Recognizing a surface loop on a flavin reductase family protein

A protein loop offers a partner an awkward mixture of exposed backbone, small nonpolar patches and charges already well served by water. The site studied here, on a flavin reductase family protein, posed this problem: it was mostly loop, with glycines set among hydrophobic and acidic residues and a lysine on a nearby strand. The binder was a 72-residue miniprotein. All structures and binding outcomes were computed, and none was checked by experiment.

Target sequence: MSGTRVELDQDALANARALRDAFGCFTTGVTVVTALCPEGRKLGFTVNSFASVSLDPPLALICVDLNSFSLQGLEASGAFVVNVLHADQQALARQFVQRDDDRFAGVGLETWGTGAPIIDDCMANFECRISQAFDAGDHRVIVGEILRVRFDPAHEPLVYLQGRFRKVHVDDE

Starting binder: GIHLTYETPNYKILVDIWLEPSGKYWAVRAAVIDKKTGEQAWSKEFSWPKDDPELEQKIRAFIQKVVDRAAQ

This is the structural model for those sequences.
């Protein structure tokens, strides 16, 4: 597709794949969102819709498909962790995309004040309490108040661009 | 499951070892309890395939790392 501009009129926007390809031009990091259901079951799913919202109060958001099996448990828990993945964690990202009873197998975890699982060795971890949630089209926007953060800027980020995991080339400065 | 207890000057460490419901993985959770407050300060968890040939060694090393961190 290099060198060819794509234009989507109103009718073409009904094609979800074409719109998804357009969104894919916006580079994102990759996260795994984790939570603990009230009954003690761990939830985890890969998300690239993480955004900072506010510094005061410290807020972030994620967007979750309304059809996600994890949504009800996530909201019932009231807390979640955004685990920002580094470049060498592609396999972890794929593990949390799949529906698998063993998706936490072999994943090192820590817990802090909320009890929500925190994935070891990530680029960053944002422990959040849900402060707001609202529907927007086919997704729910969940705003979390950030309670505690751990980050390691020595890692290179895992990048999502044009539907693929990529690496960042860091210029010497 | 198996339950172990370790202590450092400021913390009590409660270790639980269990077979995951799938029957394929052994899991270990180490909860670090502040002796002064009685509250959990943090915890660590990991799992390995049940037929991992180094399973006991890996579990022991995992617990030792938690104990060492809690003793710092």

In the starting model, the binder's fourth strand lay along the target loop, with S43 and E45 pairing backbone to backbone with target T111 and L109. Binder F46 covered target G106, V107 and G108, while S22 and Y25 met target D102. Salt bridges joined binder E45 to target K42, K44 to target E110 and D120, and R69 to target E110. Each mutant was made from the current lead, initially this design, and compared with it.

Mutant 1. In terms of predicted binding, F46H was neither a gain nor a loss relative to the current lead. The phenylalanine had rested against target G106, V107 and G108. The smaller, polar histidine touched only G108 but hydrogen-bonded to its backbone, while binder Y25 lost contact with target D102. The new bond may have offset the lost packing. The swap was not kept.

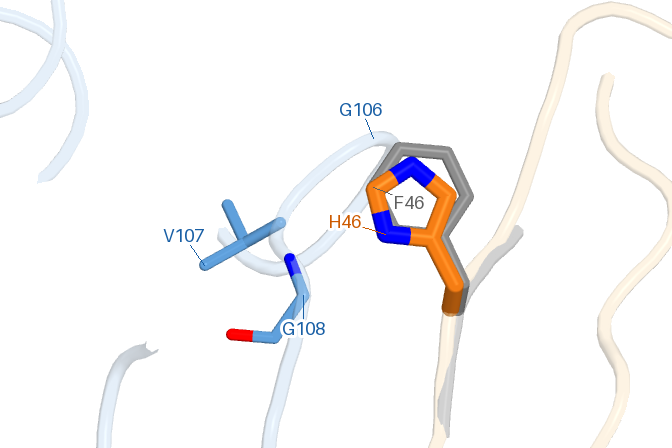
F46H beside target G106, V107 and G108, with the old side chain in gray, the new one in orange and target residues in blue. In every panel, a dashed line is a polar contact in that particular model; the description keeps to bonds found in a majority of the models.

Mutant 2. Predicted binding after I2K, F62H and K65R was worse than that of the current lead. Position 2 lay on the binder's first strand and the others on its helix, and none engaged the target consistently before or after. The contacts did not explain the decline, although replacing two hydrophobic residues with polar ones could have disturbed the fold.

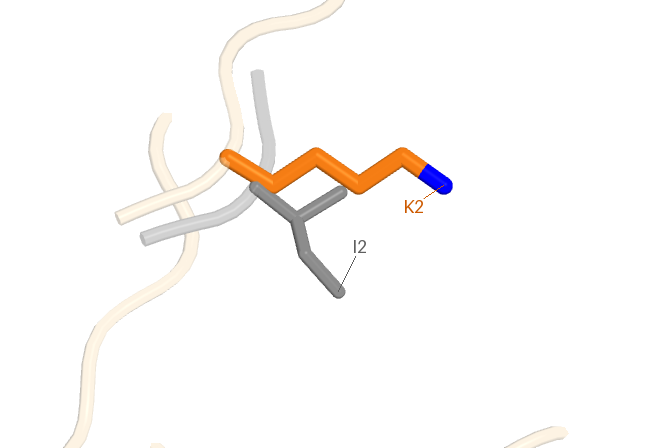
I2K, with no target residue near enough to be drawn.

Mutant 3. The binder bearing K24R, Q40F and E45D was predicted to underperform the current lead. In the binder's loops, R24 turned a glancing contact with target D102 into a salt bridge, and F40 exchanged a hydrogen bond to target T111 for packing against T111 and W112. D45 kept its hold on target L109 but lost the bridge to target K42. Aspartate, one methylene shorter than glutamate, may have fallen short of the lysine, though no swap was isolated.

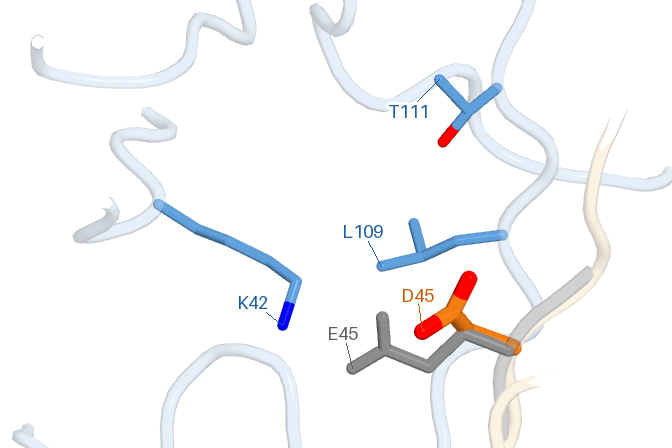
E45D with target K42, L109 and T111.

Mutant 4. For predicted binding, Y25D, E45F and R69Y were a large step backward, and the complex could not be modelled reliably. The swaps removed the third-strand ring that lay against target D102 and A105, along with the charges that paired with target K42 and E110. Placing an aspartate near D102 may have added repulsion, but the causes could not be separated.

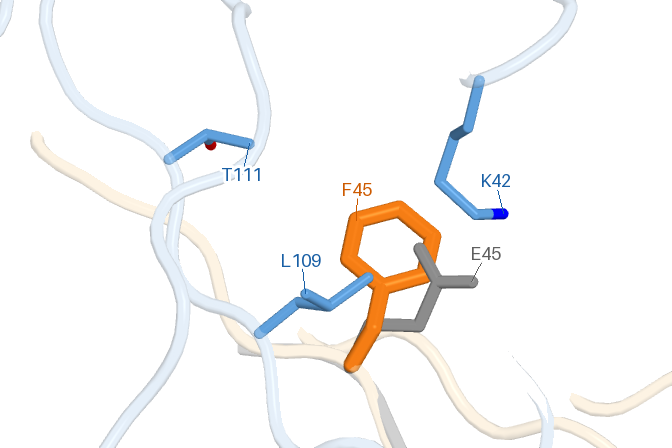
E45F overlaid on the earlier design's pose, with target K42, L109 and T111.

Mutant 5. Modelled binding after Q40V was on par with that of the current lead. The loop glutamine had hydrogen-bonded to target T111, whereas the short, nonpolar valine made no lasting contact. Binder S43 gained a further backbone hydrogen bond to T111, so the glutamine's contribution appeared modest or replaceable. The lead retained Q40.

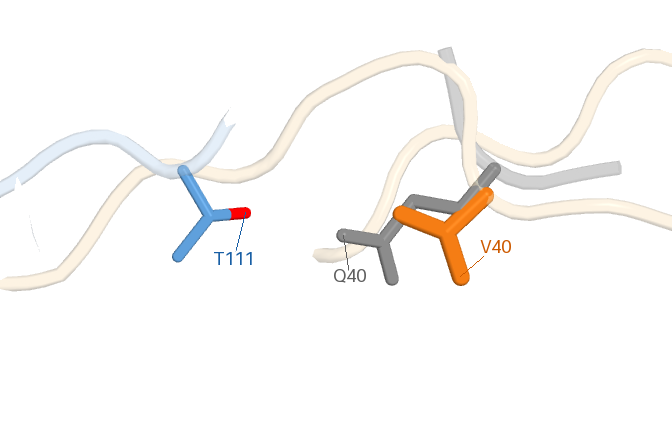
Q40V next to target T111.

Mutant 6. The binder bearing Y25E, S43L and F46Y fell far short of the current lead in predicted binding, with no dependable placement on the target. Leucine lacked the hydroxyl that S43 had offered target T111, glutamate brought negative charge toward target D102, and tyrosine lengthened the ring over the target's glycines. Any of these could have contributed.

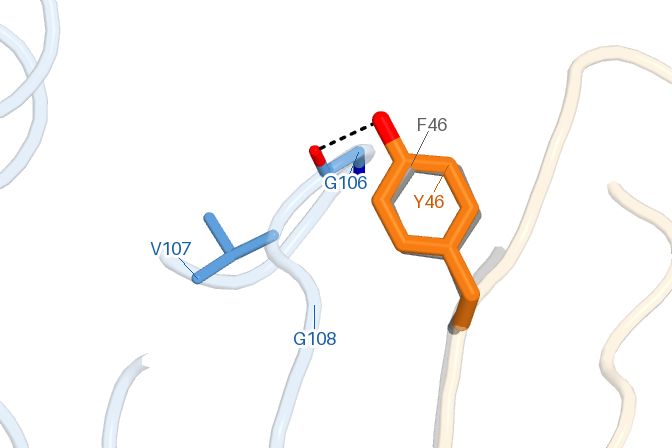
F46Y with target G106, V107 and G108.

Mutant 7. In terms of computed binding, S43E, E45D and S47A were a major setback, leaving the binding geometry uncertain. All three lay on the fourth strand. The serines had hydrogen-bonded to target T111 and the backbone of G106, and E45 had paired with target K42. Lengthening the first side chain, removing the second hydroxyl and shortening the acid plausibly upset polar contacts along the whole strand.

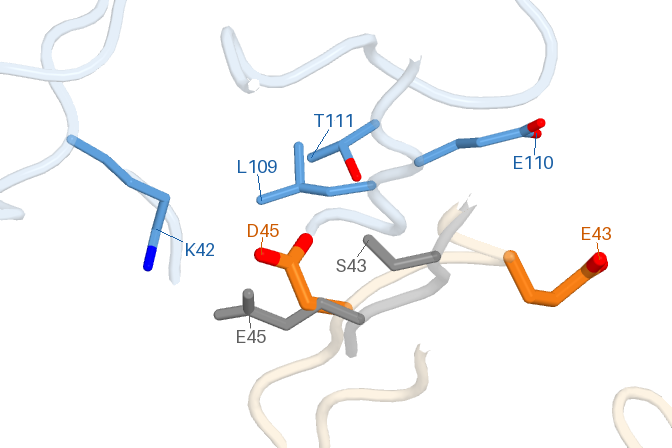
E45D and S43E superimposed on the earlier design's pose, with target K42, L109, E110 and T111.

Mutant 8. Predicted binding after S43E, K44P and F46Y was far worse than that of the current lead, and no trustworthy complex emerged. K44 had bridged target E110 and D120. Proline removed that charge and, lacking a backbone NH, was a poor fit for a strand. It was a reasonable suspect, but the swaps on either side, facing target T111 and the glycines, shared the suspicion.

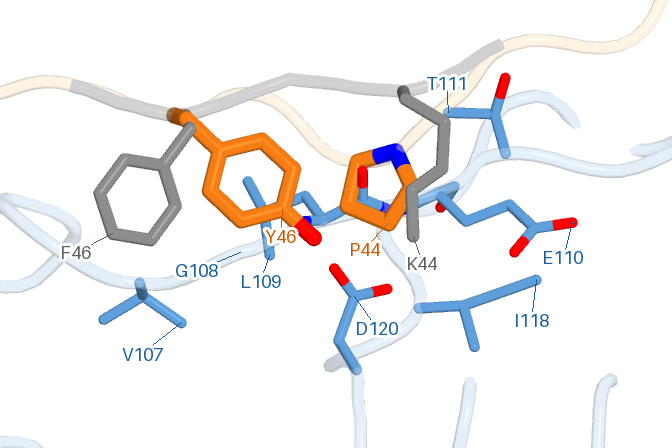
F46Y and K44P placed on the earlier design's pose, with target V107 through T111, I118 and D120.

Mutant 9. The binder bearing W42Y was predicted to perform like the current lead. This fourth-strand tryptophan had only grazed target E110 and T111. Tyrosine settled against E110, but binder S22 lost its hydrogen bond to target D102 and E45 its packing against target L109. These shifts seemed to cancel, and the lead was unchanged.

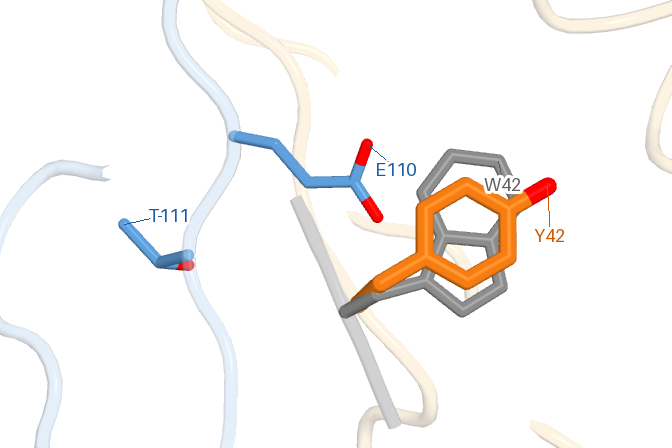
W42Y near target E110 and T111.

Mutant 10. In terms of predicted binding, E20W, W42Y and F62H were an improvement, and this mutant became the current lead. The loop glutamate at position 20 had made no sustained contact, whereas tryptophan lay against target D102, F104 and A105. Y42 only brushed target E110 and T111, and H62 stayed clear of the target. A broad ring covering a partly nonpolar patch, in place of an acid near D102, was the likeliest explanation, although E20W was never tested alone.

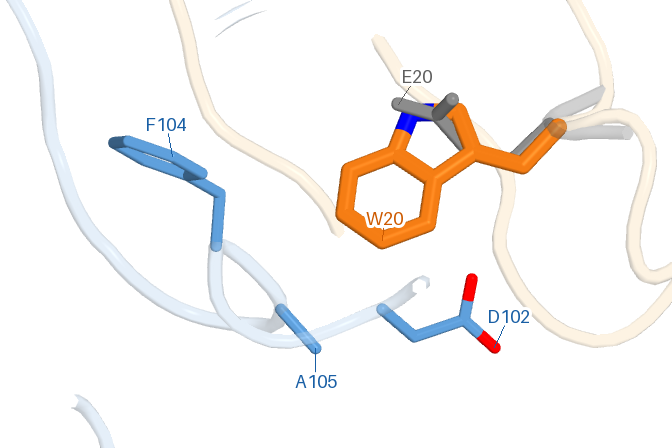
E20W with target D102, F104 and A105.

Mutant 11. Computed binding after F46L was far worse than that of the current lead. Leucine still touched target G106 and V107 but no longer reached G108. Glycine leaves the backbone exposed as a fairly flat surface, which a planar ring probably covered better than a branched side chain could. Hydrophobicity alone did not appear sufficient here.

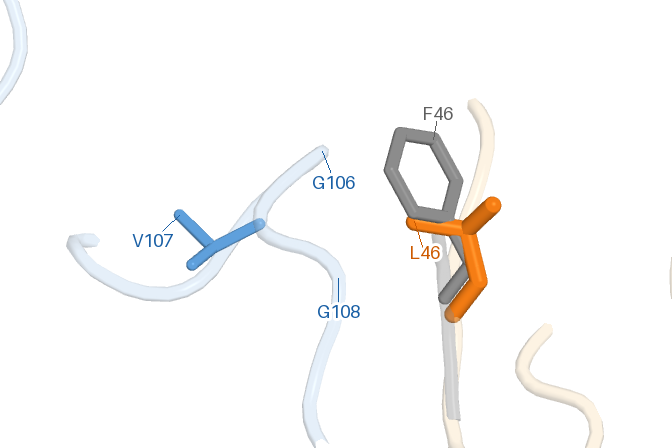
F46L beside target G106, V107 and G108.

Mutant 12. The binder bearing Y25M, K44Y and E45W was predicted to underperform the current lead by a wide margin, and it docked differently. M25 gave up the contacts with target D102 and A105, and Y44 merely skimmed target S131 and Q132. W45 lay against target E75 and I130 through A133, pairing its backbone with S131. The move suggested that the replaced residues, including both charged ones, had together specified the original site.

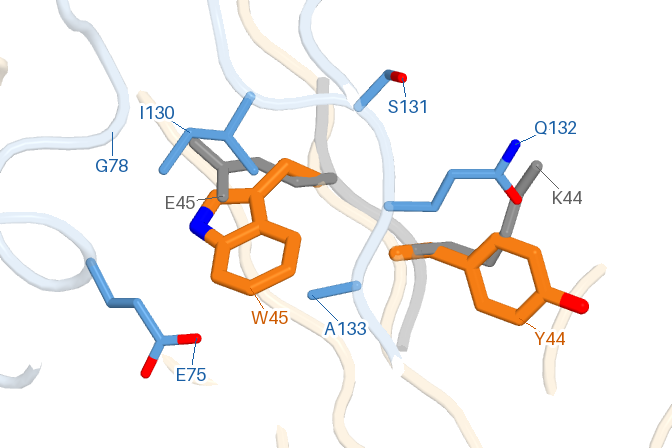
E45W and K44Y, with the old binder laid onto the new pose, near target E75, G78 and I130 through A133.

Mutant 13. For predicted binding, F46H was an improvement over the current lead and was carried forward. Histidine gave up target V107 but covered both G106 and G108, consistent with a preference for a flat ring, and binder S43 gained a backbone hydrogen bond to target T111. The same swap had been neutral in mutant 1, so its value apparently depended on the W20, Y42 and H62 background.

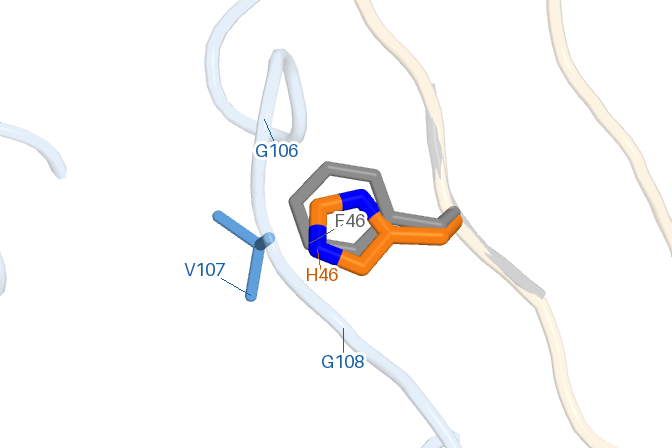
F46H with target G106, V107 and G108.

Mutant 14. Predicted binding after A41Y, K44N and H46Y was far worse than that of the current lead, and the model settled on no credible arrangement. Neutral asparagine could not reproduce the lysine's salt bridges to target E110 and D120. Tyrosines also added bulk over the target's glycines and at strand position 41, previously out of contact. Every mutant with Y46 had fared badly, but always alongside other swaps.

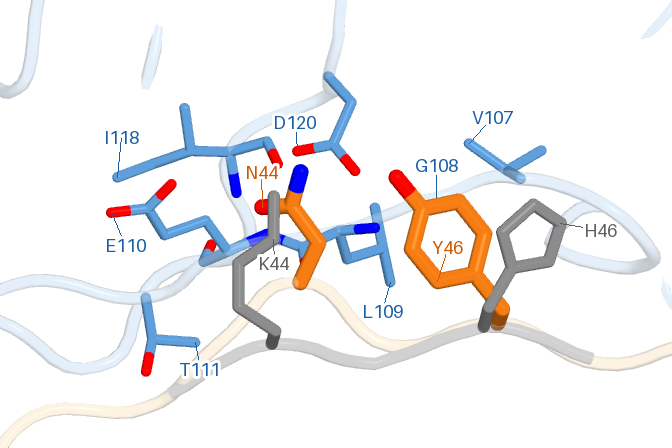
K44N and H46Y overlaid on the earlier design's pose, with target V107 through T111, I118 and D120.

Mutant 15. The binder bearing D16Y, S43D and K65R was predicted to outperform the current lead and replaced it. Positions 16, on the second strand, and 65, on the helix, remained out of contact. D43 lost the serine's backbone pairing with target T111, but still hydrogen-bonded to that residue, including its backbone, and nestled against E110 and T111. Binder K44 lost its packing against target E110, and R69 its salt bridge. A short hydrogen-bond acceptor may have suited T111, but the mixed contact changes assigned no clear credit.

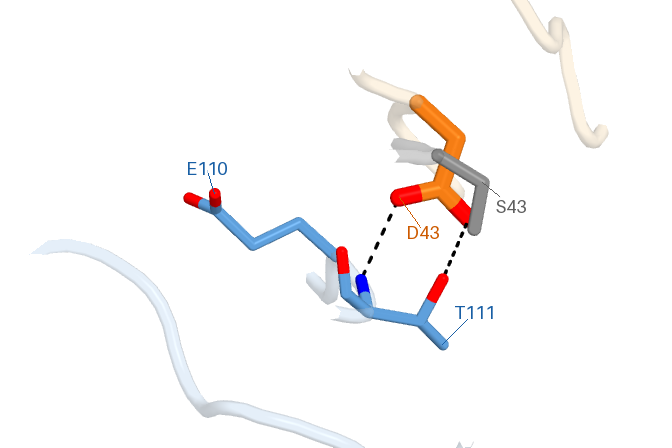
S43D beside target E110 and T111.

Mutant 16. In terms of predicted binding, E45Q was a large step backward from the current lead. Glutamine kept the backbone hydrogen bond to target L109, but lost both the packing there and the salt bridge to target K42. Binder Q40 also let go of target T111, and D43 of E110. Since the swap removed charge while nearly preserving shape, it strongly implicated the ion pair as an anchor.

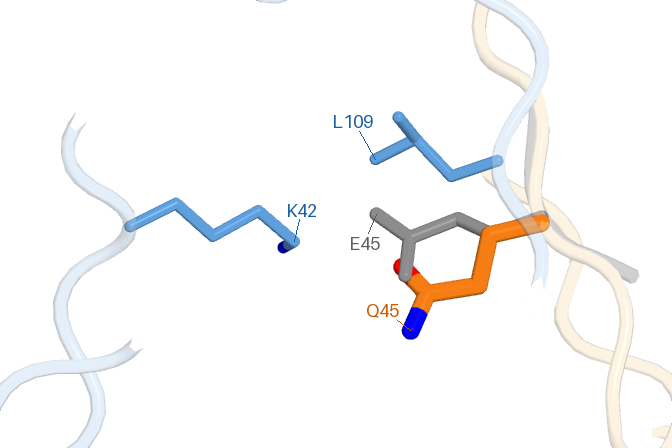
E45Q with target K42 and L109.

Mutant 17. Modelled binding after D43A, E45K and S47Q was far worse than that of the current lead, with no reliable docking. Alanine removed the polar side chain facing target T111, and glutamine replaced the small serine that had bonded to the backbone of target G106. Lysine set a positive charge opposite target K42, a likely liability given mutant 16, though not isolated here.

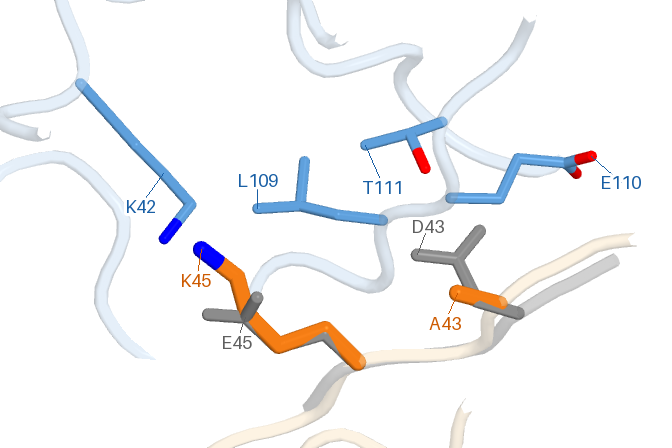
E45K and D43A superimposed on the earlier design's pose, with target K42, L109, E110 and T111.

The best design overall was mutant 15, which carried D16Y, E20W, W42Y, S43D, F46H, F62H and K65R. Its interface was modelled with confidence, and its predicted binding was far better than that of the starting binder.

Final binder: GIHLTYETPNYKILVYIWLWPSGKYWAVRAAVIDKKTGEQAYDKEHSWPKDDPELEQKIRAHIQRVVDRAAQ

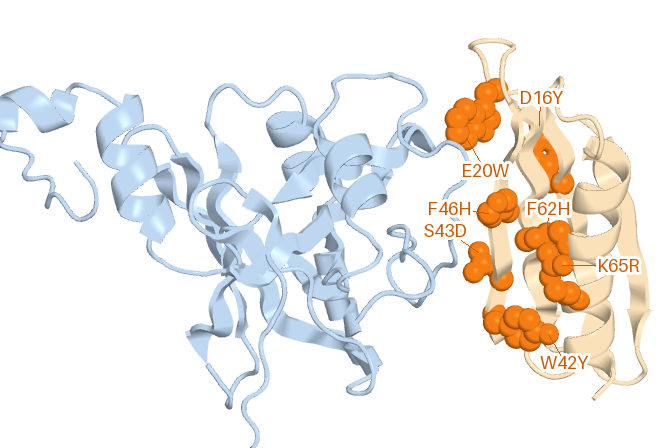
The final complex, with the target in pale blue, the binder in pale orange and side chains that differ from the start as orange spheres.

The predictions favored a binder strand laid along the target loop, with glutamate at position 45 to pair with target K42 and a compact, flat ring at 46 against the glycine stretch. Histidine served best there once the background had changed, and in the final model it rested on G106. Evidence from combined swaps also favored lysine at 44 for target E110 and D120, a short polar residue at 43 for T111, and serine at 47 for the G106 backbone. Aromatic rings at 20 and 25 covered the target patch formed by D102, F104 and A105, while binder position 40 tolerated valine and 42 tyrosine. The clearest things to avoid were losing the charge at 45 and placing leucine at 46. Less certainly, the predictions argued against shortening the acid at 45, removing the charge at 44, or introducing an acid at 25, a long side chain at 43 or tyrosine at 46.